Designing a nanobody against ribosomal protein L7/L12

The target was a protein annotated as 50S ribosomal protein L7/L12 from candidate phyla bacteria, and its sequence may represent only one domain.

Target sequence: MGKIIEGHFDGQNMIGPDGKTYPVPANYASKSKLIEGDTLKLTIATDGSFIYKQIGPIERKKLIARIELDNGQYVAVVGDNHYKVLYASVTYFKAQPGDEVTIVLPMSGEANWAAIEAVIGA

Starting nanobody: QVQLVESGGGLVQAGGSLRLSCTASGYPFSSHNHAWYRQAPGKERELVAAINDDGNTYYADSVKGRFTISRDNTKNTVSLQMDSLKPEDTAVYYCNANLLDDSGEYVKQFWGQGTQVTVSS

Computed backbone of the complex, before any changes:
Amino acid sequence: MGKIIEGHFDGQNMIGPDGKTYPVPANYASKSKLIEGDTLKLTIATDGSFIYKQIGPIERKKLIARIELDNGQYVAVVGDNHYKVLYASVTYFKAQPGDEVTIVLPMSGEANWAAIEAVIGA
Amino acid sequence: QVQLVESGGGLVQAGGSLRLSCTASGYPFSSHNHAWYRQAPGKERELVAAINDDGNTYYADSVKGRFTISRDNTKNTVSLQMDSLKPEDTAVYYCNANLLDDSGEYVKQFWGQGTQVTVSS
């Protein structure tokens, strides 16, 4: 019999109801364009597999940003705002510093991380 | 039945080297992404290095330049060469395999049981 744990994405991992952090594969977070606050379900199946699925996306806004590399950390820059982006997102979308991208953020509130949706003018 | 079996852990002095190996069976190895995670006592499990099915790699900042992940699709192994080891590298190291759904809706992953690495000063 399997176990189900539901939590919210914090920009890198899932925070469960127990306050513990559960690793989320960065390639999944990048391809699925997960953002802070998205609800995830972790299924721990009897065959030993761990399955993540997004079950509750929060409201999103899209912005145009420029990718920059700041002390080894990729960021998406929109005016004075800097948002961290996962390295896996940069490699998946084949983005380079200086490229313009569409990013996805929570509709309201503060965020430290952004998801890349597409590279503009590729 | 999926199995991930880690080996190569042990006790080593700071500045030394270890090579971890993970032998996989029970799934299409070449189509899966692989990673090494580690967990020190009292800390959360953290990503150390990853290698995608296309060969692209990622390293945590704390190990860049010291650790090298590689895969051998003919032997169904993923390896982690760890050089210039520090006491802060002490942890249980876990092999991870994952397969993303084509639509990106979900990911299925498998974990090994872990191998202890202890770096003494």
């Amino acid at each position: 019999m399997g176990k189900i744990i539901e939590g919210h994405f914090d920009g890198q991992n899932m925070i469960g109801p127990d306050g513990k952090t559960y690793p989320v594969p960065a390639n999944y977070a990048s391809k699925s364009k997960l953002i802070e606050g998205d609800t995830l379900k972790l299924t721990i199946a009897t065959d030993g597999s761990f399955i993540y699925k997004q079950i509750g996306p929060i409201e999103r806004k899209k912005l145009i940003a420029r990718i920059e590399l700041d002390n080894g950390q990729y960021v998406a820059v929109v005016g004075d705002n800097h948002y961290k982006v996962l390295y896996a997102s940069v490699t998946y979308f084949k983005a380079q510093p200086g490229d313009e991208v569409t990013i996805v953020l929570p509709m309201s509130g503060e965020a430290n991380w952004a998801a890349i949706e597409a590279v503009i003018g590729a | 039945q999926v199995q991930l079996v880690e080996s190569g852990g042990g006790l080593v002095q700071a500045g030394g080297s270890l090579r971890l190996s993970c032998t996989a069976s029970g799934y299409p190895f070449s189509s899966h992404n692989h990673a090494w995670y580690r967990q020190a006592p009292g800390k959360e499990r953290e990503l150390v290095a990853a290698i995608n099915d296309d060969g692209n790699t990622y390293y945590a900042d704390s190990v860049k330049g010291r650790f090298t992940i590689s895969r051998d699709n003919t032997k169904n192994t993923v390896s982690l060469q760890m050089d210039s080891l520090k006491p802060e590298d002490t942890a249980v190291y876990y092999c991870n395999a994952n397969l993303l759904d084509d639509s990106g809706e979900y990911v299925k992953q498998f974990w090994g049981q872990g191998t202890q690495v202890t770096v003494s000063s």

The site on the target combined a strand carrying Phe50 to Gln54, a loop with Pro23 and Pro25, and helical residues including Asn27, Tyr28, Lys31 and Tyr87. The nanobody reached it mainly through CDR3, whose Val107 and Gln109 formed backbone hydrogen bonds with the target strand. Numbering runs sequentially along each chain and follows no antibody scheme.

All structures and outcomes here came from computer prediction, and none was tested in the lab. Each round changed the baseline, meaning the best design up to that point.

In round 1, K108I in CDR3 was strongly disfavored by the calculation. Lys108 had formed a salt bridge with target Asp47 and rested against Ser49 and Ile51. Isoleucine kept only the Ile51 contact, and the binder's Tyr106 also came away from that residue. A short, uncharged side chain seemed poorly suited to this partly polar spot.

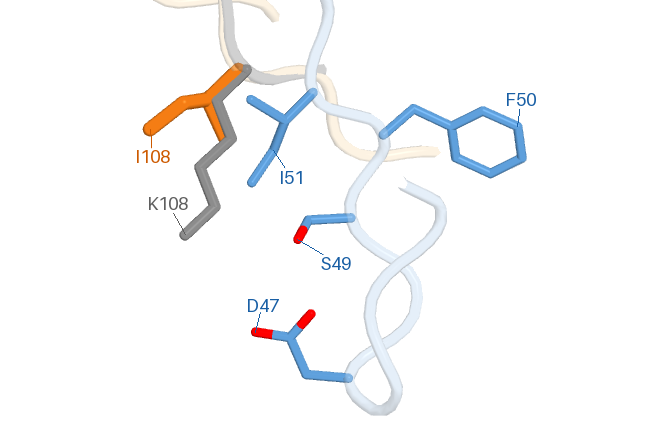
K108I beside target Asp47, Ser49 and Ile51, with the old side chain in gray, the new one in orange and target residues in blue. Here and below, any dashes link polar atoms that lie close in one sampled model; the discussion ignores those that don't recur across predictions.

Round 2 tried V107T, which was predicted to diminish binding sharply. Val107 had nestled among target Pro25, Tyr28 and Tyr52, and with threonine the complex could not be modelled reliably. The two side chains are similar in shape, so the likely problem was a hydroxyl in a largely nonpolar pocket.

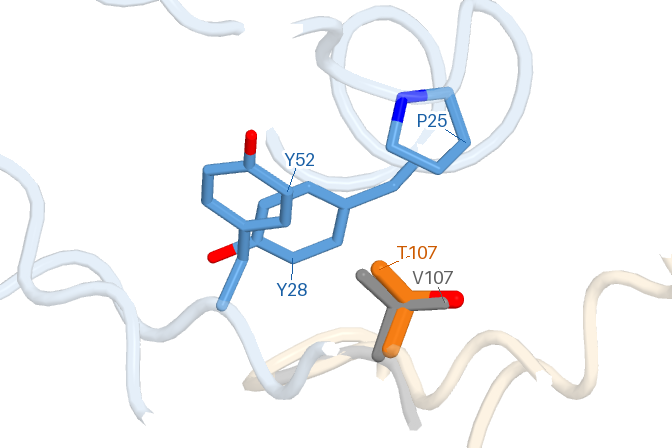
V107T with target Pro25, Tyr28 and Tyr52.

Y106W/V107L/K108N/Q109S, in round 3, was heavily disfavored. It replaced the whole CDR3 stretch that lay along target Phe50 to Lys53, and no dependable binding arrangement emerged. No single change could be blamed.

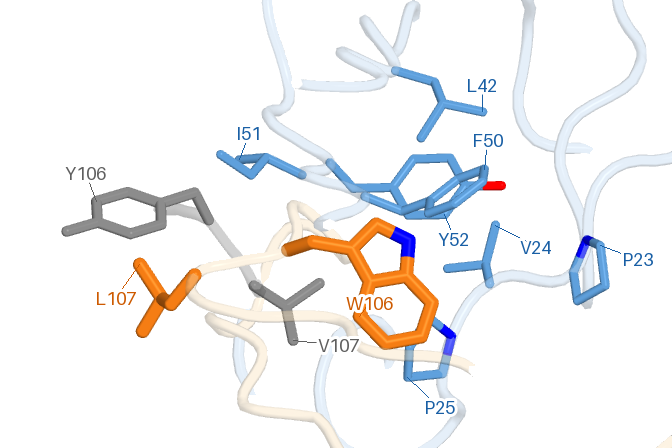
V107L and Y106W overlaid on the earlier design's pose, near target Pro25, Phe50, Ile51 and Tyr52.

Round 4 combined N52R/N98P/Y106G/F110V, and predicted binding fell steeply. The binder's Asn52, in CDR2, had no consistent contact, but its Asn98 had hydrogen-bonded to target Asn27, its Tyr106 had covered Ile51 and Lys53, and its Phe110 had touched Ser49. The variant's placement was uncertain. Proline and glycine might have unsettled CDR3, although their effects were not separated from the rest.

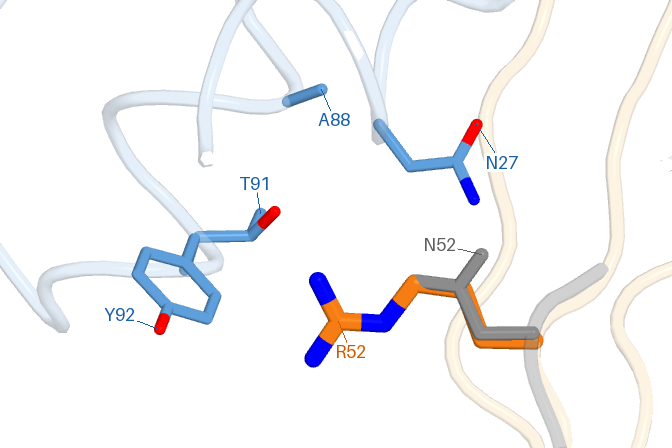
N52R overlaid on the earlier design's pose, near target Asn27, Ala88, Thr91 and Tyr92.

The calculation strongly disfavored Y106I in round 5. Tyrosine had lain across target Ile51 and Lys53, whereas isoleucine left the nanobody without a convincing position. Perhaps a purely nonpolar side chain, branched close to the backbone, was a poor neighbor for the lysine.

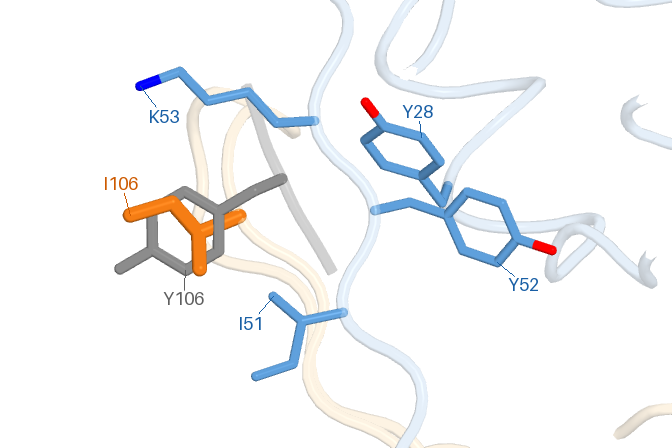
Y106I next to target Ile51 and Lys53.

Round 6 introduced Q109M, which was predicted to boost binding. Like glutamine, methionine touched target Pro25 and Phe50 and paired with the Phe50 backbone, but it also reached Tyr52. A flexible, nonpolar chain plausibly suited these rings better than an amide did. Elsewhere, framework Glu44 gained a hydrogen bond to the backbone of target Thr21. The binder's Tyr106 lost target Ile51 and its Lys108 lost the salt bridge, so that bridge alone probably did not explain round 1. Met109 entered the baseline.

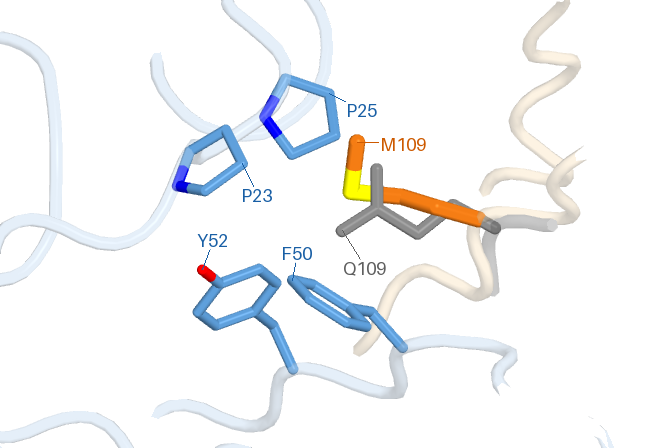
Q109M among target Pro23, Pro25, Phe50 and Tyr52.

V107W, in round 7, was predicted to diminish binding greatly, and the model found no trustworthy pose. Tryptophan was probably too bulky for the space that valine had filled between target Pro25, Tyr28 and Tyr52.

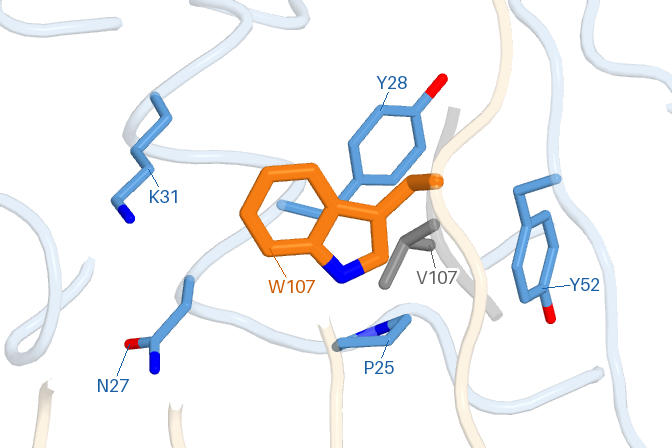
V107W with target Pro25, Tyr28 and Tyr52.

In round 8, P28D/D101S/E105Y/M109Q was strongly disfavored. The binder's Pro28, in CDR1, had no lasting contact, and its Asp101 only grazed target Lys31. The other changes removed Glu105, which had formed a salt bridge with target Lys53, and undid the methionine gained earlier. With no reliable structure for the variant, the loss could not be apportioned.

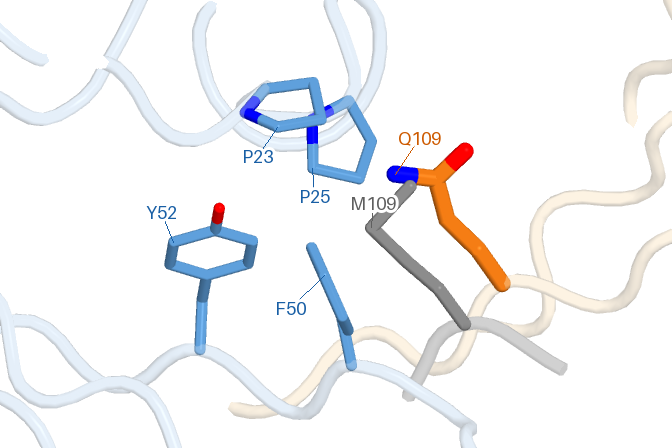
M109Q beside target Pro23, Pro25, Phe50 and Tyr52.

Round 9 made the CDR3 change L100I, and the calculation favored it. Leucine had leaned on target Tyr28 and Lys31, and isoleucine added Asn27. Further along the loop, the Gly104 backbone gained a hydrogen bond to target Gln54, and Tyr106 gained one to target Lys53. Moving the side chain's branch point may have seated the loop more snugly. Ile100 was carried forward.

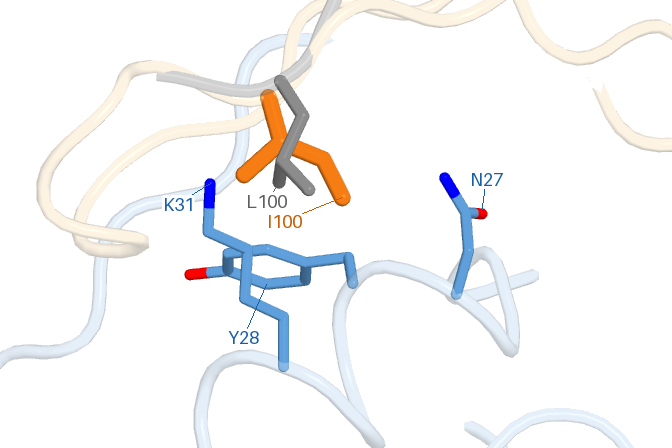
L100I against target Asn27, Tyr28 and Lys31.

Y58W, in round 10, left predicted binding essentially unchanged. Either ring at this CDR2 position rested on target Tyr87, and the larger one found no new partner. The baseline kept tyrosine.

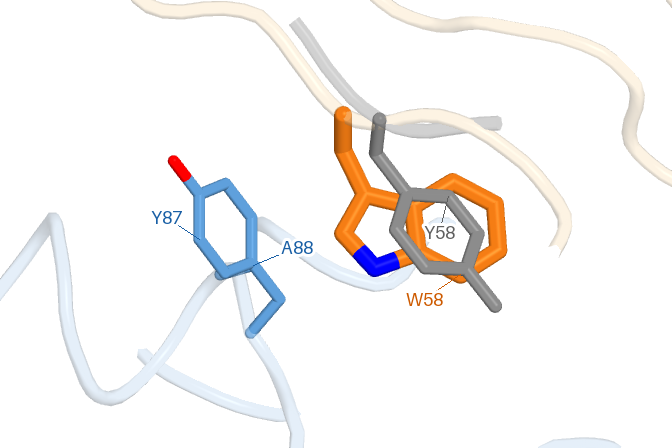
Y58W near target Tyr87 and Ala88.

Round 11 brought N33D/G104L/E105N/Y106E, a set predicted to boost binding. In CDR1, Asp33 added a hydrogen bond to target Asn27, which the binder's Asn52 now touched too. Leu104 gave the loop a side chain to lay against target Lys31, while its backbone bonded to Tyr28 as well as Ser32 and Gln54. Asn105 kept its backbone hydrogen bonds but gave up the salt bridge to target Lys53.

Glu106 lost tyrosine's hydrogen bond to that lysine but lay against both it and target Ile51, showing that an aromatic ring was not required. Framework Glu44 let go of target Thr21. All four changes joined the baseline, with the credit belonging to the set.

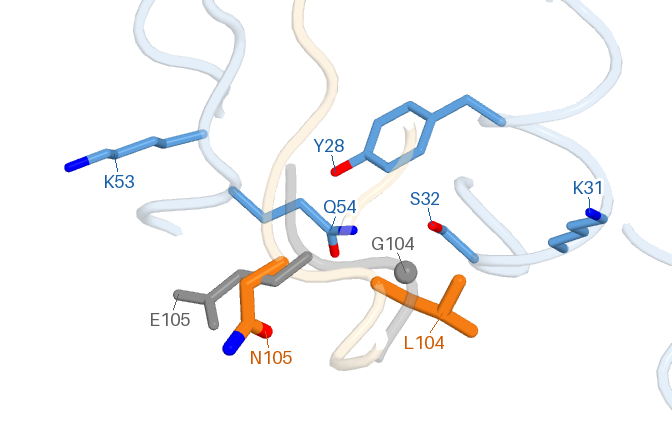
E105N and G104L with target Tyr28, Lys31, Ser32, Lys53 and Gln54.

With V107F in round 12, the calculation predicted much weaker binding. Phenylalanine kept the backbone pairing and still touched target Pro25 and Tyr28, but lost side-chain contact with Tyr52. The binder's Leu104 lost its bond to target Tyr28 and its hold on Lys31, and Asn52 left target Asn27. The ring appeared to nudge the loop out of place, and renewed contact between Glu44 and target Thr21 did not compensate.

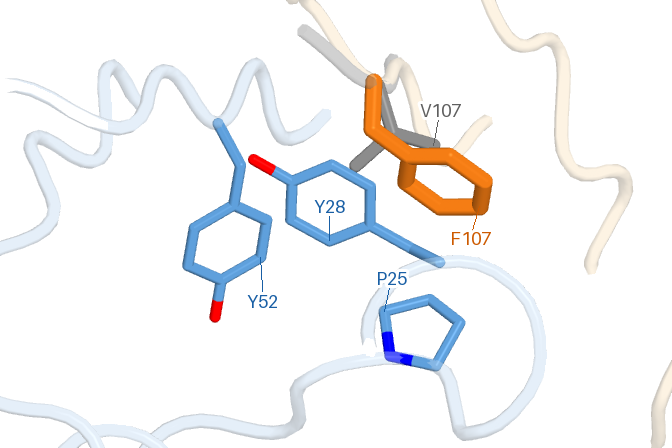
V107F with target Pro25, Tyr28 and Tyr52.

Round 13 tested the reversion M109Q alone, and it was heavily disfavored. Methionine by then touched target Pro23, Pro25, Phe50 and Tyr52, while glutamine reached only Pro25 and Phe50. Leu104 also lost its backbone bond to target Tyr28. Since the Phe50 backbone pairing survived, the result pointed to the value of methionine's nonpolar packing.

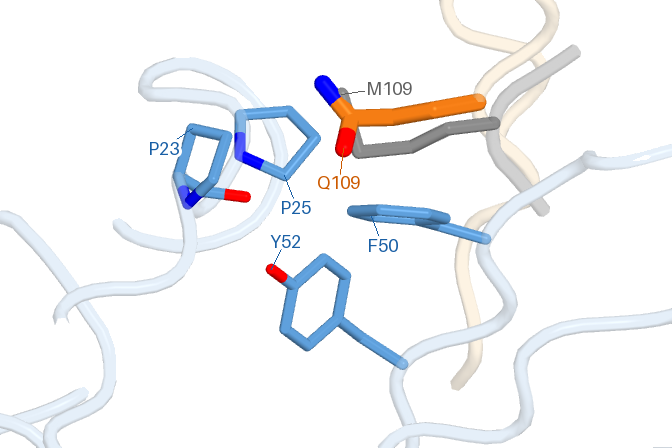
M109Q among target Pro23, Pro25, Phe50 and Tyr52.

V107W returned in round 14 on the newer baseline and was again predicted to diminish binding sharply. Tryptophan kept the backbone pairing, but its side chain lay against target Asn27 and Tyr28, abandoning Pro25 and Tyr52. The binder's Ile100 and Leu104 each lost a contact with target Tyr28, and Asn52 lost target Asn27. This suggested a ring too large for the pocket, crowding its neighbors.

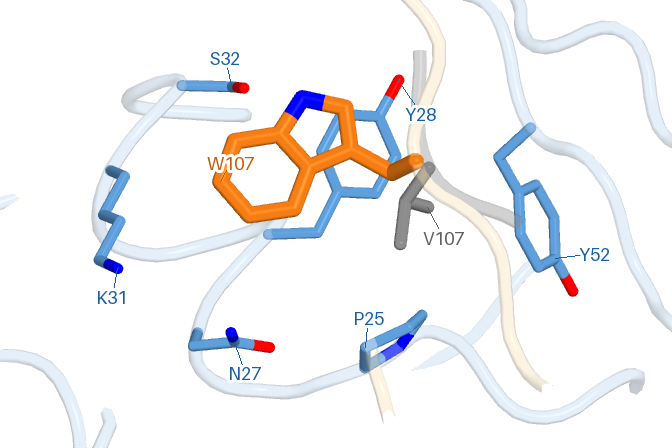
V107W near target Pro25, Asn27, Tyr28, Lys31 and Tyr52.

Round 15 revisited V107T, which was disfavored, though less severely than the aromatic replacements. Threonine retained all of valine's contacts, and Glu44 regained target Thr21, so the contacts alone did not explain the decline. The cost of burying a hydroxyl remained a reasonable guess.

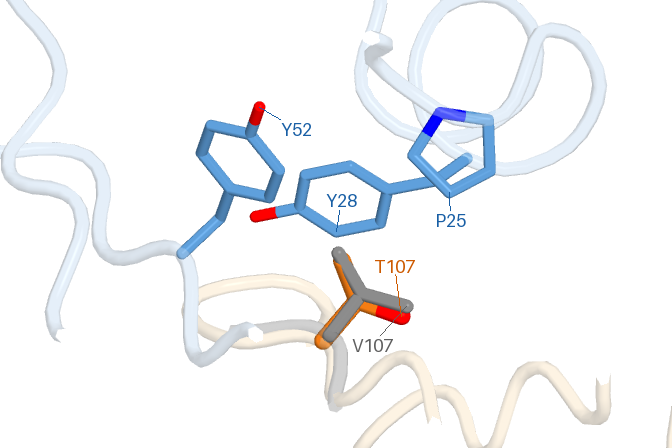
V107T between target Pro25, Tyr28 and Tyr52.

The best design overall was the baseline from round 11, carrying N33D/L100I/G104L/E105N/Y106E/Q109M. The calculation favored it by a wide margin over the start and modelled its interface with confidence.

Final nanobody: QVQLVESGGGLVQAGGSLRLSCTASGYPFSSHDHAWYRQAPGKERELVAAINDDGNTYYADSVKGRFTISRDNTKNTVSLQMDSLKPEDTAVYYCNANLIDDSLNEVKMFWGQGTQVTVSS

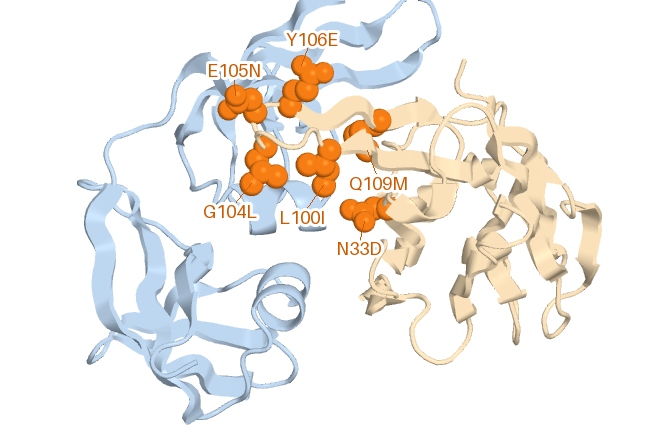
The whole final complex, with the target in pale blue, the binder in pale orange and side chains that differ from the start as orange spheres.

For this target, the predictions favored a CDR3 that paired its backbone with target Phe50, Tyr52 and Gln54 and filled the adjacent nonpolar surface. The clearest preferences were a small, nonpolar valine at binder position 107, between target Pro25, Tyr28 and Tyr52, and a long, nonpolar methionine at 109, spanning both prolines, Phe50 and Tyr52. Isoleucine was preferred to leucine at 100, beside target Tyr28. Asp33, Leu104, Asn105 and Glu106 were favored as a group, while either tyrosine or tryptophan served at 58.

The changes to avoid, according to the predictions, were an aromatic ring or a hydroxyl at 107, a return to glutamine at 109, and isoleucine at 106 or 108. Close packing and backbone hydrogen bonds appeared to matter more than salt bridges, which the best design did without.